The target is a galectin, and the binder is a nanobody, numbered here sequentially along its chain.

Target sequence: MDCCKMSHQLPHHVSIPGGLYPFRVITVSGIVLQNAKRFYINFCTESDIAFHFNPRFDENTVVRNTEIQGVWGTEERSLPFNMPFRQGHSFTVSITCQAECYSVRVDDQHLLDYAHRLKGLQAIGHLEVGGDLELSKVSV

Starting nanobody: QLQLVESGGGLVQAGGSMRLSCAASRNTGLFYMGWHRQAPGKQRELVAKIRRGAIVYADSVKGRFTISRDNTKNTVYLQMNSLKVEDTAVYYCAAGEFHDDPDYWGQGTQVTVSS

Predicted structure:
Amino acid sequence: MDCCKMSHQLPHHVSIPGGLYPFRVITVSGIVLQNAKRFYINFCTESDIAFHFNPRFDENTVVRNTEIQGVWGTEERSLPFNMPFRQGHSFTVSITCQAECYSVRVDDQHLLDYAHRLKGLQAIGHLEVGGDLELSKVSV
Amino acid sequence: QLQLVESGGGLVQAGGSMRLSCAASRNTGLFYMGWHRQAPGKQRELVAKIRRGAIVYADSVKGRFTISRDNTKNTVYLQMNSLKVEDTAVYYCAAGEFHDDPDYWGQGTQVTVSS
Repeated sequence: MDCCKMSHQLPHHVSIPGGLYPFRVITVSGIVLQNAKRFYINFCTESDIAFHFNPRFDENTVVRNTEIQGVWGTEERSLPFNMPFRQGHSFTVSITCQAECYSVRVDDQHLLDYAHRLKGLQAIGHLEVGGDLELSKVSV
Repeated sequence: QLQLVESGGGLVQAGGSMRLSCAASRNTGLFYMGWHRQAPGKQRELVAKIRRGAIVYADSVKGRFTISRDNTKNTVYLQMNSLKVEDTAVYYCAAGEFHDDPDYWGQGTQVTVSS
């Protein structure tokens, strides 16, 4: 396991050894910039984005989608409550891969589920993080 | 800061070929990279973009243009074949983290296709 890094140049890539499988948990911690517009967490295959998790402060929502061979699917935007991220504040996102969906928690509070659109979970071997944040920790 | 520098433009006769290059000042492997063009009096339009191997072309250039990337040189190429007068434009290299909102632009290179 790599030594903890203080701050990362973004966008940042991390390999997910063995890919995804049910009950695997990926954790991302950082600080949203004070003037942030958007940031993202992507789970990717070699060519596709299986899960794009994209908080947008300029639209006051969290966009979720999948990109296959350069083509985005239908965006999911519903939220059970107000925007869980705040500009200038730290956060921890935990994404648990489940058999039928990703289950996303923000600061230990469940936010949403996202049903798998790309089913080959073991091929999802890359994590990407970018946008308007200061990244402090990634656990895969 | 990311700098993008285009090269390879110029004058070419219709039916000819030309290859544009875009050198990035640092690693862009996680970026959408692409080419846009702006003809006189028209809005800038997407020509082609690439990320991780996923490629999108404008309908007007499919089958004639090919985008490619050499990550070891931080360079993106646009091979333009069977050029038409309507391909005349300033071609801009662009890069960004989001597929429809480039953050970085080159200065542009003129491509002129003569009949």

All the structures and binding outcomes that follow were computed rather than measured.

## Variant 1: Tyr32→Asn/Arg52→His

The way I see it, Tyr32→Asn/Arg52→His was a large loss for predicted binding. In the parent, CDR1's Tyr32 lay against target Glu67 and hydrogen-bonded to it. CDR2's Arg52 formed a salt bridge with target Glu128 and hydrogen bonds to the backbone of Thr45 and Glu46. The variant could not be placed reliably on the target. Both new side chains may have been too short to reach those partners, though their effects could not be separated.

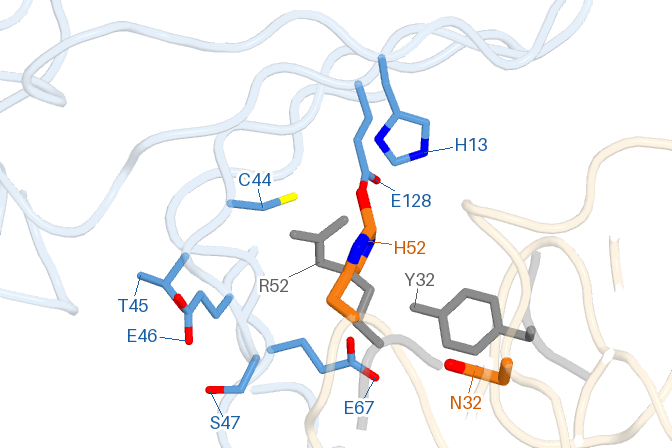
Tyr32→Asn/Arg52→His, with old side chains in gray, new ones in orange, and target residues including Glu46, Glu67 and Glu128 in blue. The close-ups each come from a single predicted structure, whose polar contacts are dashed; only those that persist from model to model count as bonds in the text.

## Variant 2: Gly53→Lys

The Gly53→Lys replacement seemed to help predicted binding. The glycine in CDR2 had no consistent contact, whereas lysine brushed Glu46 and Ser47 in a target loop, although binder Ala54 lost touch with target Gln69. A positive charge near Glu46 was plausibly favorable, but such light contact makes that tentative. This variant became the parent.

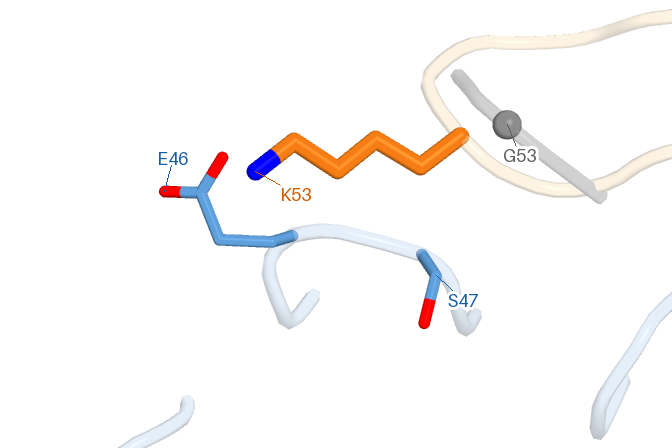
Gly53→Lys beside target Glu46 and Ser47.

## Variant 3: Arg52→Gly/Phe98→Ser

Applied to the parent, Arg52→Gly/Phe98→Ser strongly disfavored modelled binding. Arg52 had engaged target Glu46, His126 and Glu128, while Phe98 in CDR3 had rested on target Tyr40. No dependable binding arrangement emerged, probably because a salt bridge, hydrogen bonds and an aromatic surface were removed together. The parent was kept.

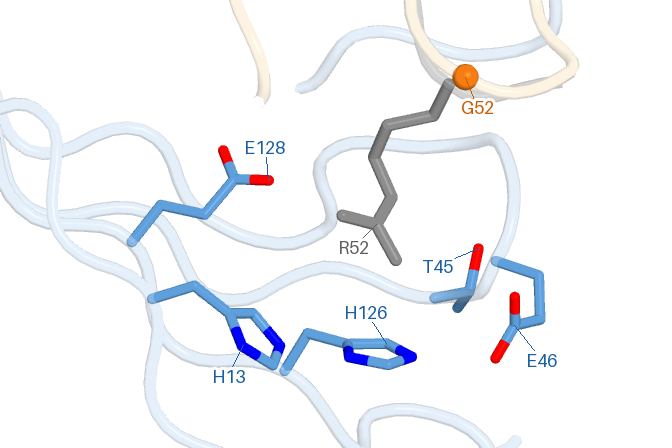
Arg52→Gly, with the variant laid onto the parent's pose, near target Glu46, His126 and Glu128.

## Variant 4: Leu30→Tyr

I read Leu30→Tyr as a large loss for predicted binding. The CDR1 leucine had nestled against target Pro11, His12, His13 and Glu128, and with tyrosine the nanobody's placement became uncertain. I suspect that this patch fits a branched aliphatic group and cannot accommodate a longer, rigid ring. Leucine stayed.

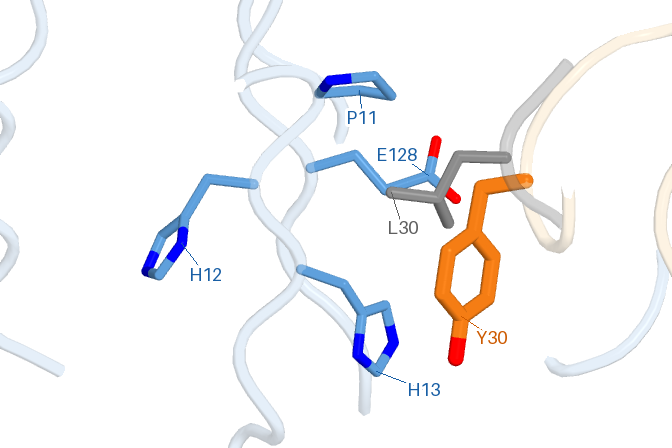
Leu30→Tyr with target Pro11, His12, His13 and Glu128.

## Variant 5: Ile55→Thr/Phe98→Tyr

The Ile55→Thr/Phe98→Tyr pair appeared to help computed binding. Neither residue at binder position 55 made a lasting contact, and Tyr98 leaned on target Tyr40 as phenylalanine had. Elsewhere, binder Arg52 gained a hydrogen bond to the backbone of target Thr45. Contacts at the replaced positions did not explain the improvement, and both replacements were carried forward.

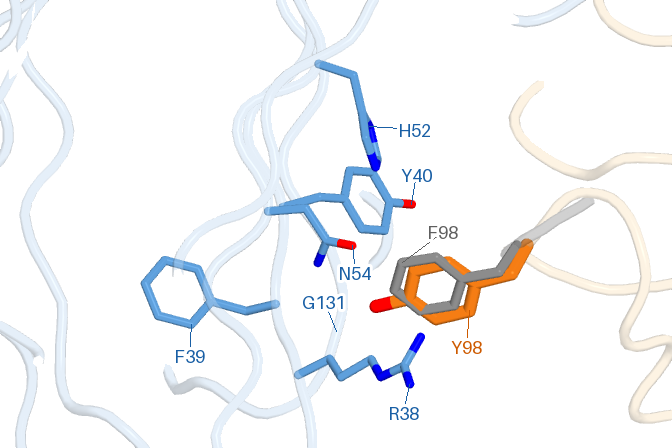
Phe98→Tyr with target Tyr40 and neighbors including Arg38 and Asn54.

## Variant 6: Leu30→Val/Tyr98→Leu

On the new parent, Leu30→Val/Tyr98→Leu weighed heavily against predicted binding. Valine still reached target Pro11 and Glu128 but missed His12 and His13. Leu98 left target Tyr40 and only grazed target His52. Binder Arg52 also lost its hydrogen bonds to Thr45 and His126. New contacts elsewhere, including a hydrogen bond from binder His99 to target Glu67, apparently could not make up for the poorer packing, and the pair was dropped.

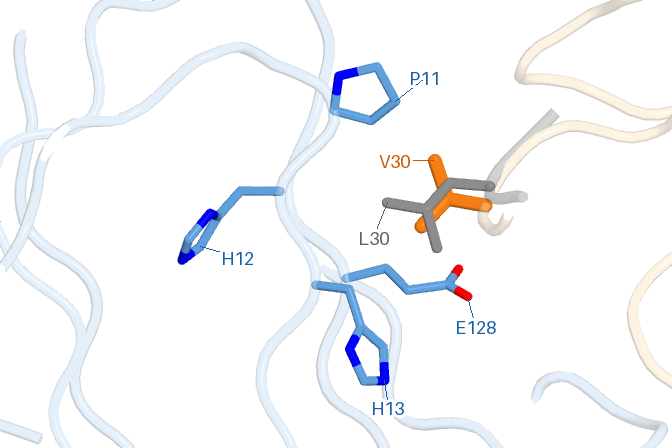
Leu30→Val with target Pro11, His12, His13 and Glu128.

## Variant 7: Arg51→Tyr

To my eye, Arg51→Tyr was a major loss for modelled binding. Both side chains at this CDR2 position touched target Ile49, but arginine's salt bridge with target Glu128 became a hydrogen bond from a neutral tyrosine. Binder Lys53 also slipped off target Ser47. Since tyrosine reached the same partners, the positive charge was probably what mattered. Arg51 was retained.

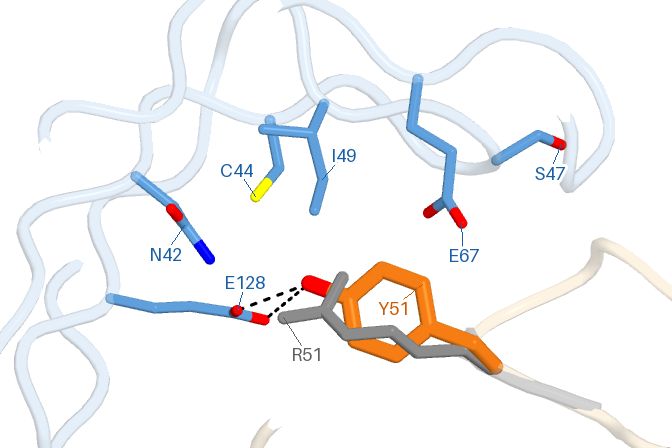
Arg51→Tyr among target residues including Ile49 and Glu128.

## Variant 8: Arg51→Tyr/His99→Phe

The Arg51→Tyr/His99→Phe combination seemed to hurt predicted binding badly. In the parent, Arg51 paired with target Glu128 and His99 in CDR3 sat against target Trp72. The variant gave no trustworthy complex and was set aside. Because Arg51→Tyr was already damaging alone, this said little about phenylalanine at 99.

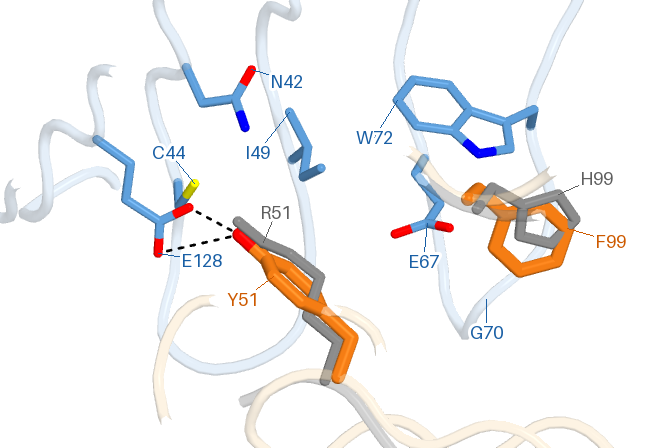
Arg51→Tyr/His99→Phe near target Ile49, Trp72 and Glu128.

## Variant 9: Val56→Tyr/His99→Arg

Introduced into the parent, Val56→Tyr/His99→Arg strongly disfavored computed binding. Tyr56 in CDR2 kept valine's contact with target Gly70, while Arg99 stayed on target Trp72 and added a hydrogen bond to the Gly70 backbone. Only the contact between binder Lys53 and target Ser47 disappeared, so the contacts did not account for so large a drop. Neither replacement was kept.

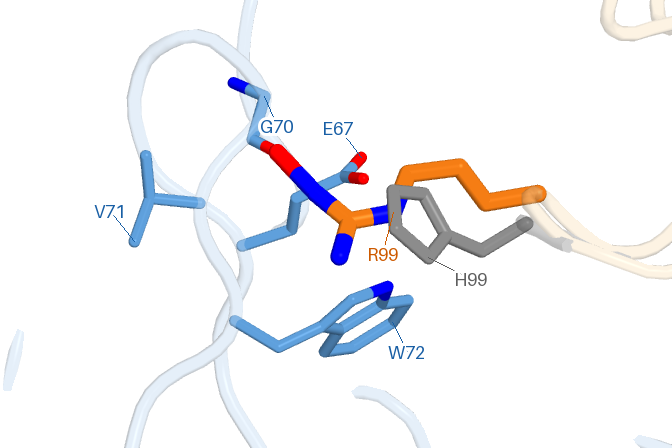
His99→Arg with target Glu67, Gly70, Val71 and Trp72.

## Variant 10: Phe31→Met

As I see it, Phe31→Met was a loss for predicted binding. The CDR1 phenylalanine had lain against target Pro11, whereas methionine found no steady partner. Aromatic rings pack well against proline, and losing that pairing presumably outweighed a hydrogen bond gained between binder Glu97 and the backbone of target Gly131. Phe31 remained.

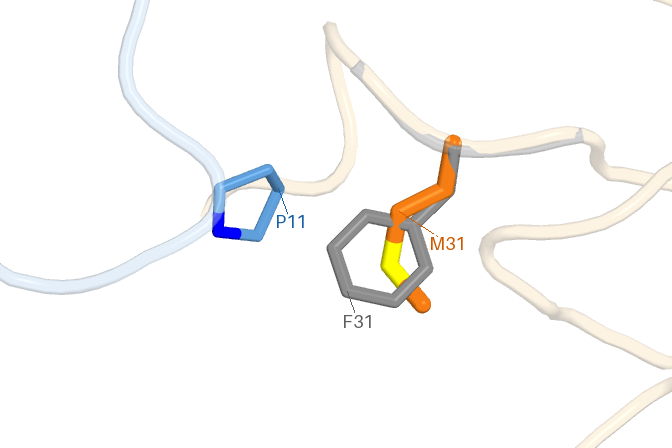
Phe31→Met beside target Pro11.

## Variant 11: Tyr32→Trp/Arg52→Lys

The Tyr32→Trp/Arg52→Lys pair appeared to hurt modelled binding severely. The nanobody had no well-defined position, although the aromatic character and the charge were both preserved. Tryptophan lacks the hydroxyl that tyrosine could offer target Glu67, and lysine would struggle to bridge target Thr45, His126 and Glu128 as arginine had. Either could have been responsible, and the parent stood.

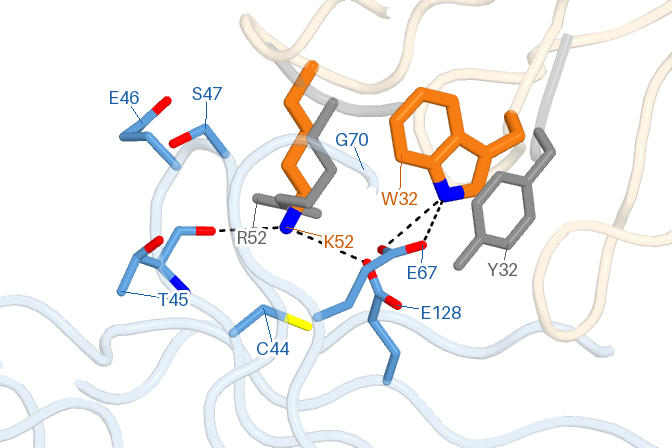
Tyr32→Trp/Arg52→Lys near target Thr45, Glu67 and Glu128.

## Variant 12: Tyr32→Met

Applied alone, Tyr32→Met strongly disfavored predicted binding. Tyrosine's hydrogen bond and packing with target Glu67 gave way to glancing contacts with Glu67 and Gly70. Binder Lys53 also came away from target Glu46 and Ser47, although Tyr98 picked up target Arg38. This suggested that Tyr32 both holds Glu67 and helps to seat CDR2. Tyrosine was kept.

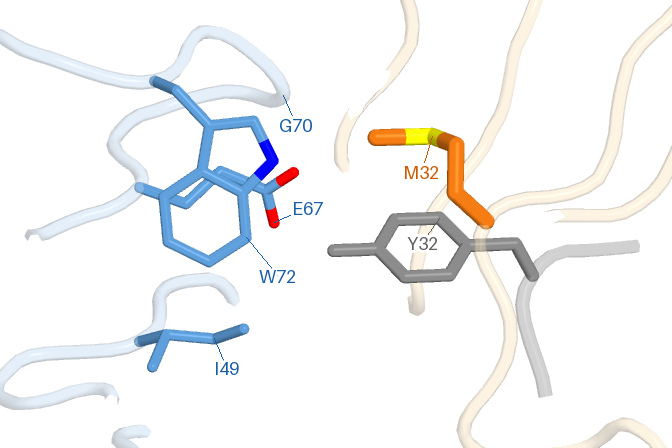
Tyr32→Met with target Ile49, Glu67, Gly70 and Trp72.

## Variant 13: Arg51→Tyr/Glu97→Ser

I took Arg51→Tyr/Glu97→Ser to be a large loss for computed binding. Besides the arginine that paired with target Glu128, it removed a CDR3 glutamate that touched target Pro11 and hydrogen-bonded to Tyr40. No reliable complex was predicted, and the variant was discarded. The cost of Arg51→Tyr obscured whatever serine contributed.

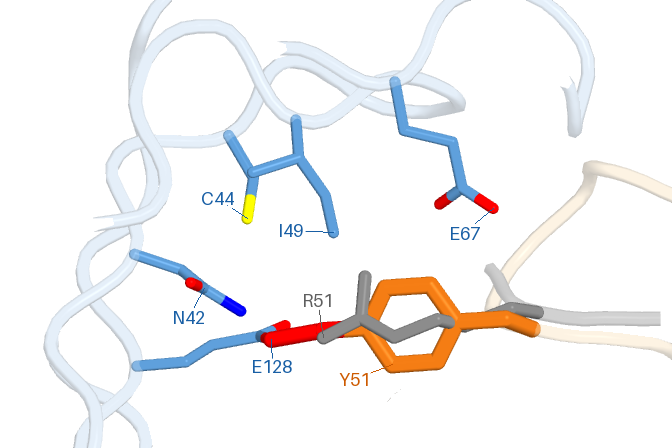
Arg51→Tyr with target Asn42, Cys44, Ile49, Glu67 and Glu128.

## Variant 14: His99→Asp/Pro102→Tyr

The His99→Asp/Pro102→Tyr pair seemed to help predicted binding. Asp99 kept histidine's contact with target Trp72 and added a hydrogen bond, presumably to the indole NH, despite sitting near the like-charged target Glu67. Binder position 102 had no regular contact before or after. In CDR2, Arg52 gained contact with target Cys44, and Lys53 formed a salt bridge with target Glu46. The benefit could have come from the aspartate or from an indirect effect of removing proline from CDR3. Both replacements entered the parent.

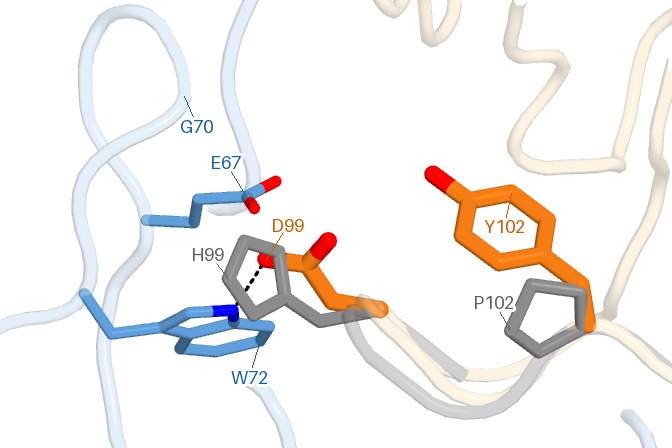
His99→Asp/Pro102→Tyr with target Glu67, Gly70 and Trp72.

## Variant 15: Arg52→Leu/Lys53→Phe

In this parent, Arg52→Leu/Lys53→Phe disfavored modelled binding. Both hydrophobic side chains lay against target Glu46 and Ser47, and leucine also touched Cys44. However, the salt bridges to target Glu128 and Glu46 were gone, along with the hydrogen bonds to Thr45, Glu46 and His126. Packing alone seemed an incomplete substitute on this acidic surface, and the basic pair stayed.

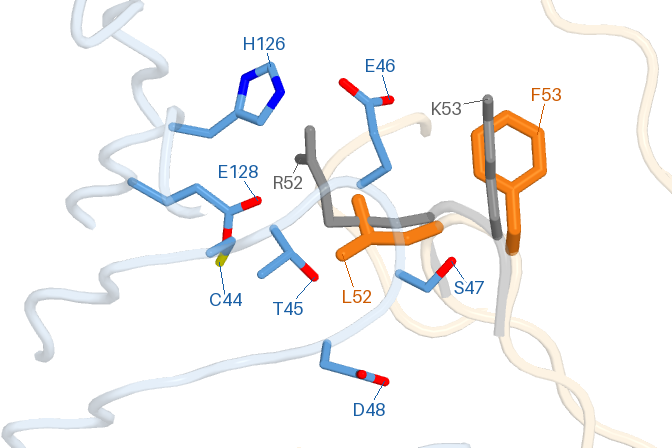
Arg52→Leu/Lys53→Phe near target Cys44, Glu46, Ser47, His126 and Glu128.

## Variant 16: Ala54→Gly/Val56→Arg

In my reading, Ala54→Gly/Val56→Arg was a large loss for predicted binding. In this parent Ala54 again touched target Gln69, whereas glycine only skimmed Ser47. Arg56 met target Gly70 as valine had, but binder Arg52 lost target Cys44 and Lys53 lost Ser47. Added flexibility or bulk may have unsettled CDR2, and neither replacement went forward.

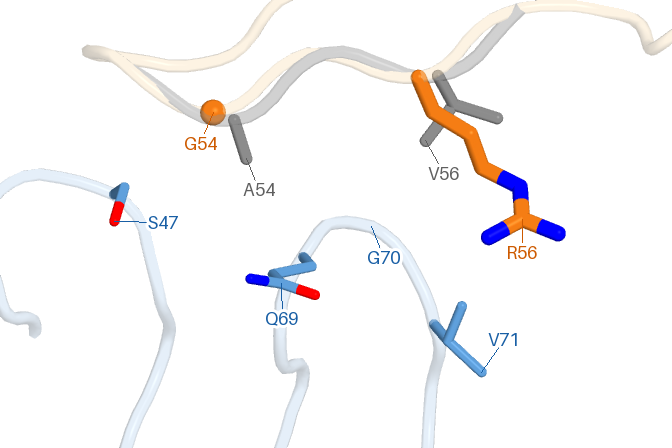
Ala54→Gly/Val56→Arg with target Ser47, Gln69, Gly70 and Val71.

## Variant 17: Arg26→Asn/Lys53→Asp

The Arg26→Asn/Lys53→Asp combination appeared to hurt computed binding greatly. Arg26 in CDR1 had only brushed target Gln9 and Leu10, and asparagine made no stable contact. Asp53 gave up lysine's salt bridge and backbone hydrogen bond with target Glu46 and scarcely reached that residue. The nanobody shifted, forming new contacts elsewhere but pulling its Leu30 off target Pro11, His12 and His13. Repulsion from Glu46 is my preferred explanation, although Lys53→Asp was not tried alone. The parent was unchanged.

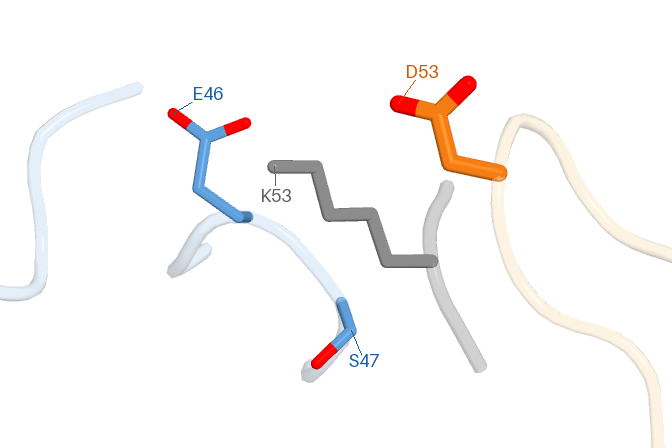
Lys53→Asp beside target Glu46 and Ser47.

## What this target wants from a binder

The best design carried Gly53→Lys/Ile55→Thr/Phe98→Tyr/His99→Asp/Pro102→Tyr. It ranked far above the start in predicted binding, and its interface was modelled with confidence.

Final nanobody: QLQLVESGGGLVQAGGSMRLSCAASRNTGLFYMGWHRQAPGKQRELVAKIRRKATVYADSVKGRFTISRDNTKNTVYLQMNSLKVEDTAVYYCAAGEYDDDYDYWGQGTQVTVSS

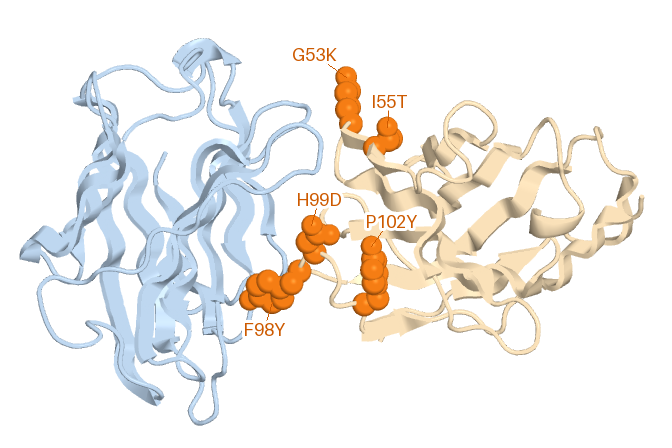
The final complex, with the target in pale blue, the binder in pale orange, and side chains that differ from the start as orange spheres.

The predictions favored a basic CDR2 facing the target's glutamates, with Arg51 and Arg52 on Glu128 and Lys53 on Glu46. In CDR1 they favored leucine at 30 against target Pro11 to His13, phenylalanine at 31 on Pro11, and a hydrogen-bonding tyrosine at 32 for Glu67. Single replacements supported the choices at 30, 31, 32, 51 and 53.

The other preferences, including Arg52, rested on paired replacements and were less certain. The best design kept small side chains at 54 and 56 beside target Gln69 and Gly70. Its CDR3 placed Glu97 and an aromatic residue at 98 on target Tyr40, and a short hydrogen-bond acceptor at 99 on Trp72.

The predictions argued against neutralizing or reversing the CDR2 charges, changing the size of Leu30, giving up the rings at 31, 32 or 98, and adding bulk at 56. Keeping a contact was often not enough, as the favored side chains also matched the target's charges and hydrogen-bonding groups.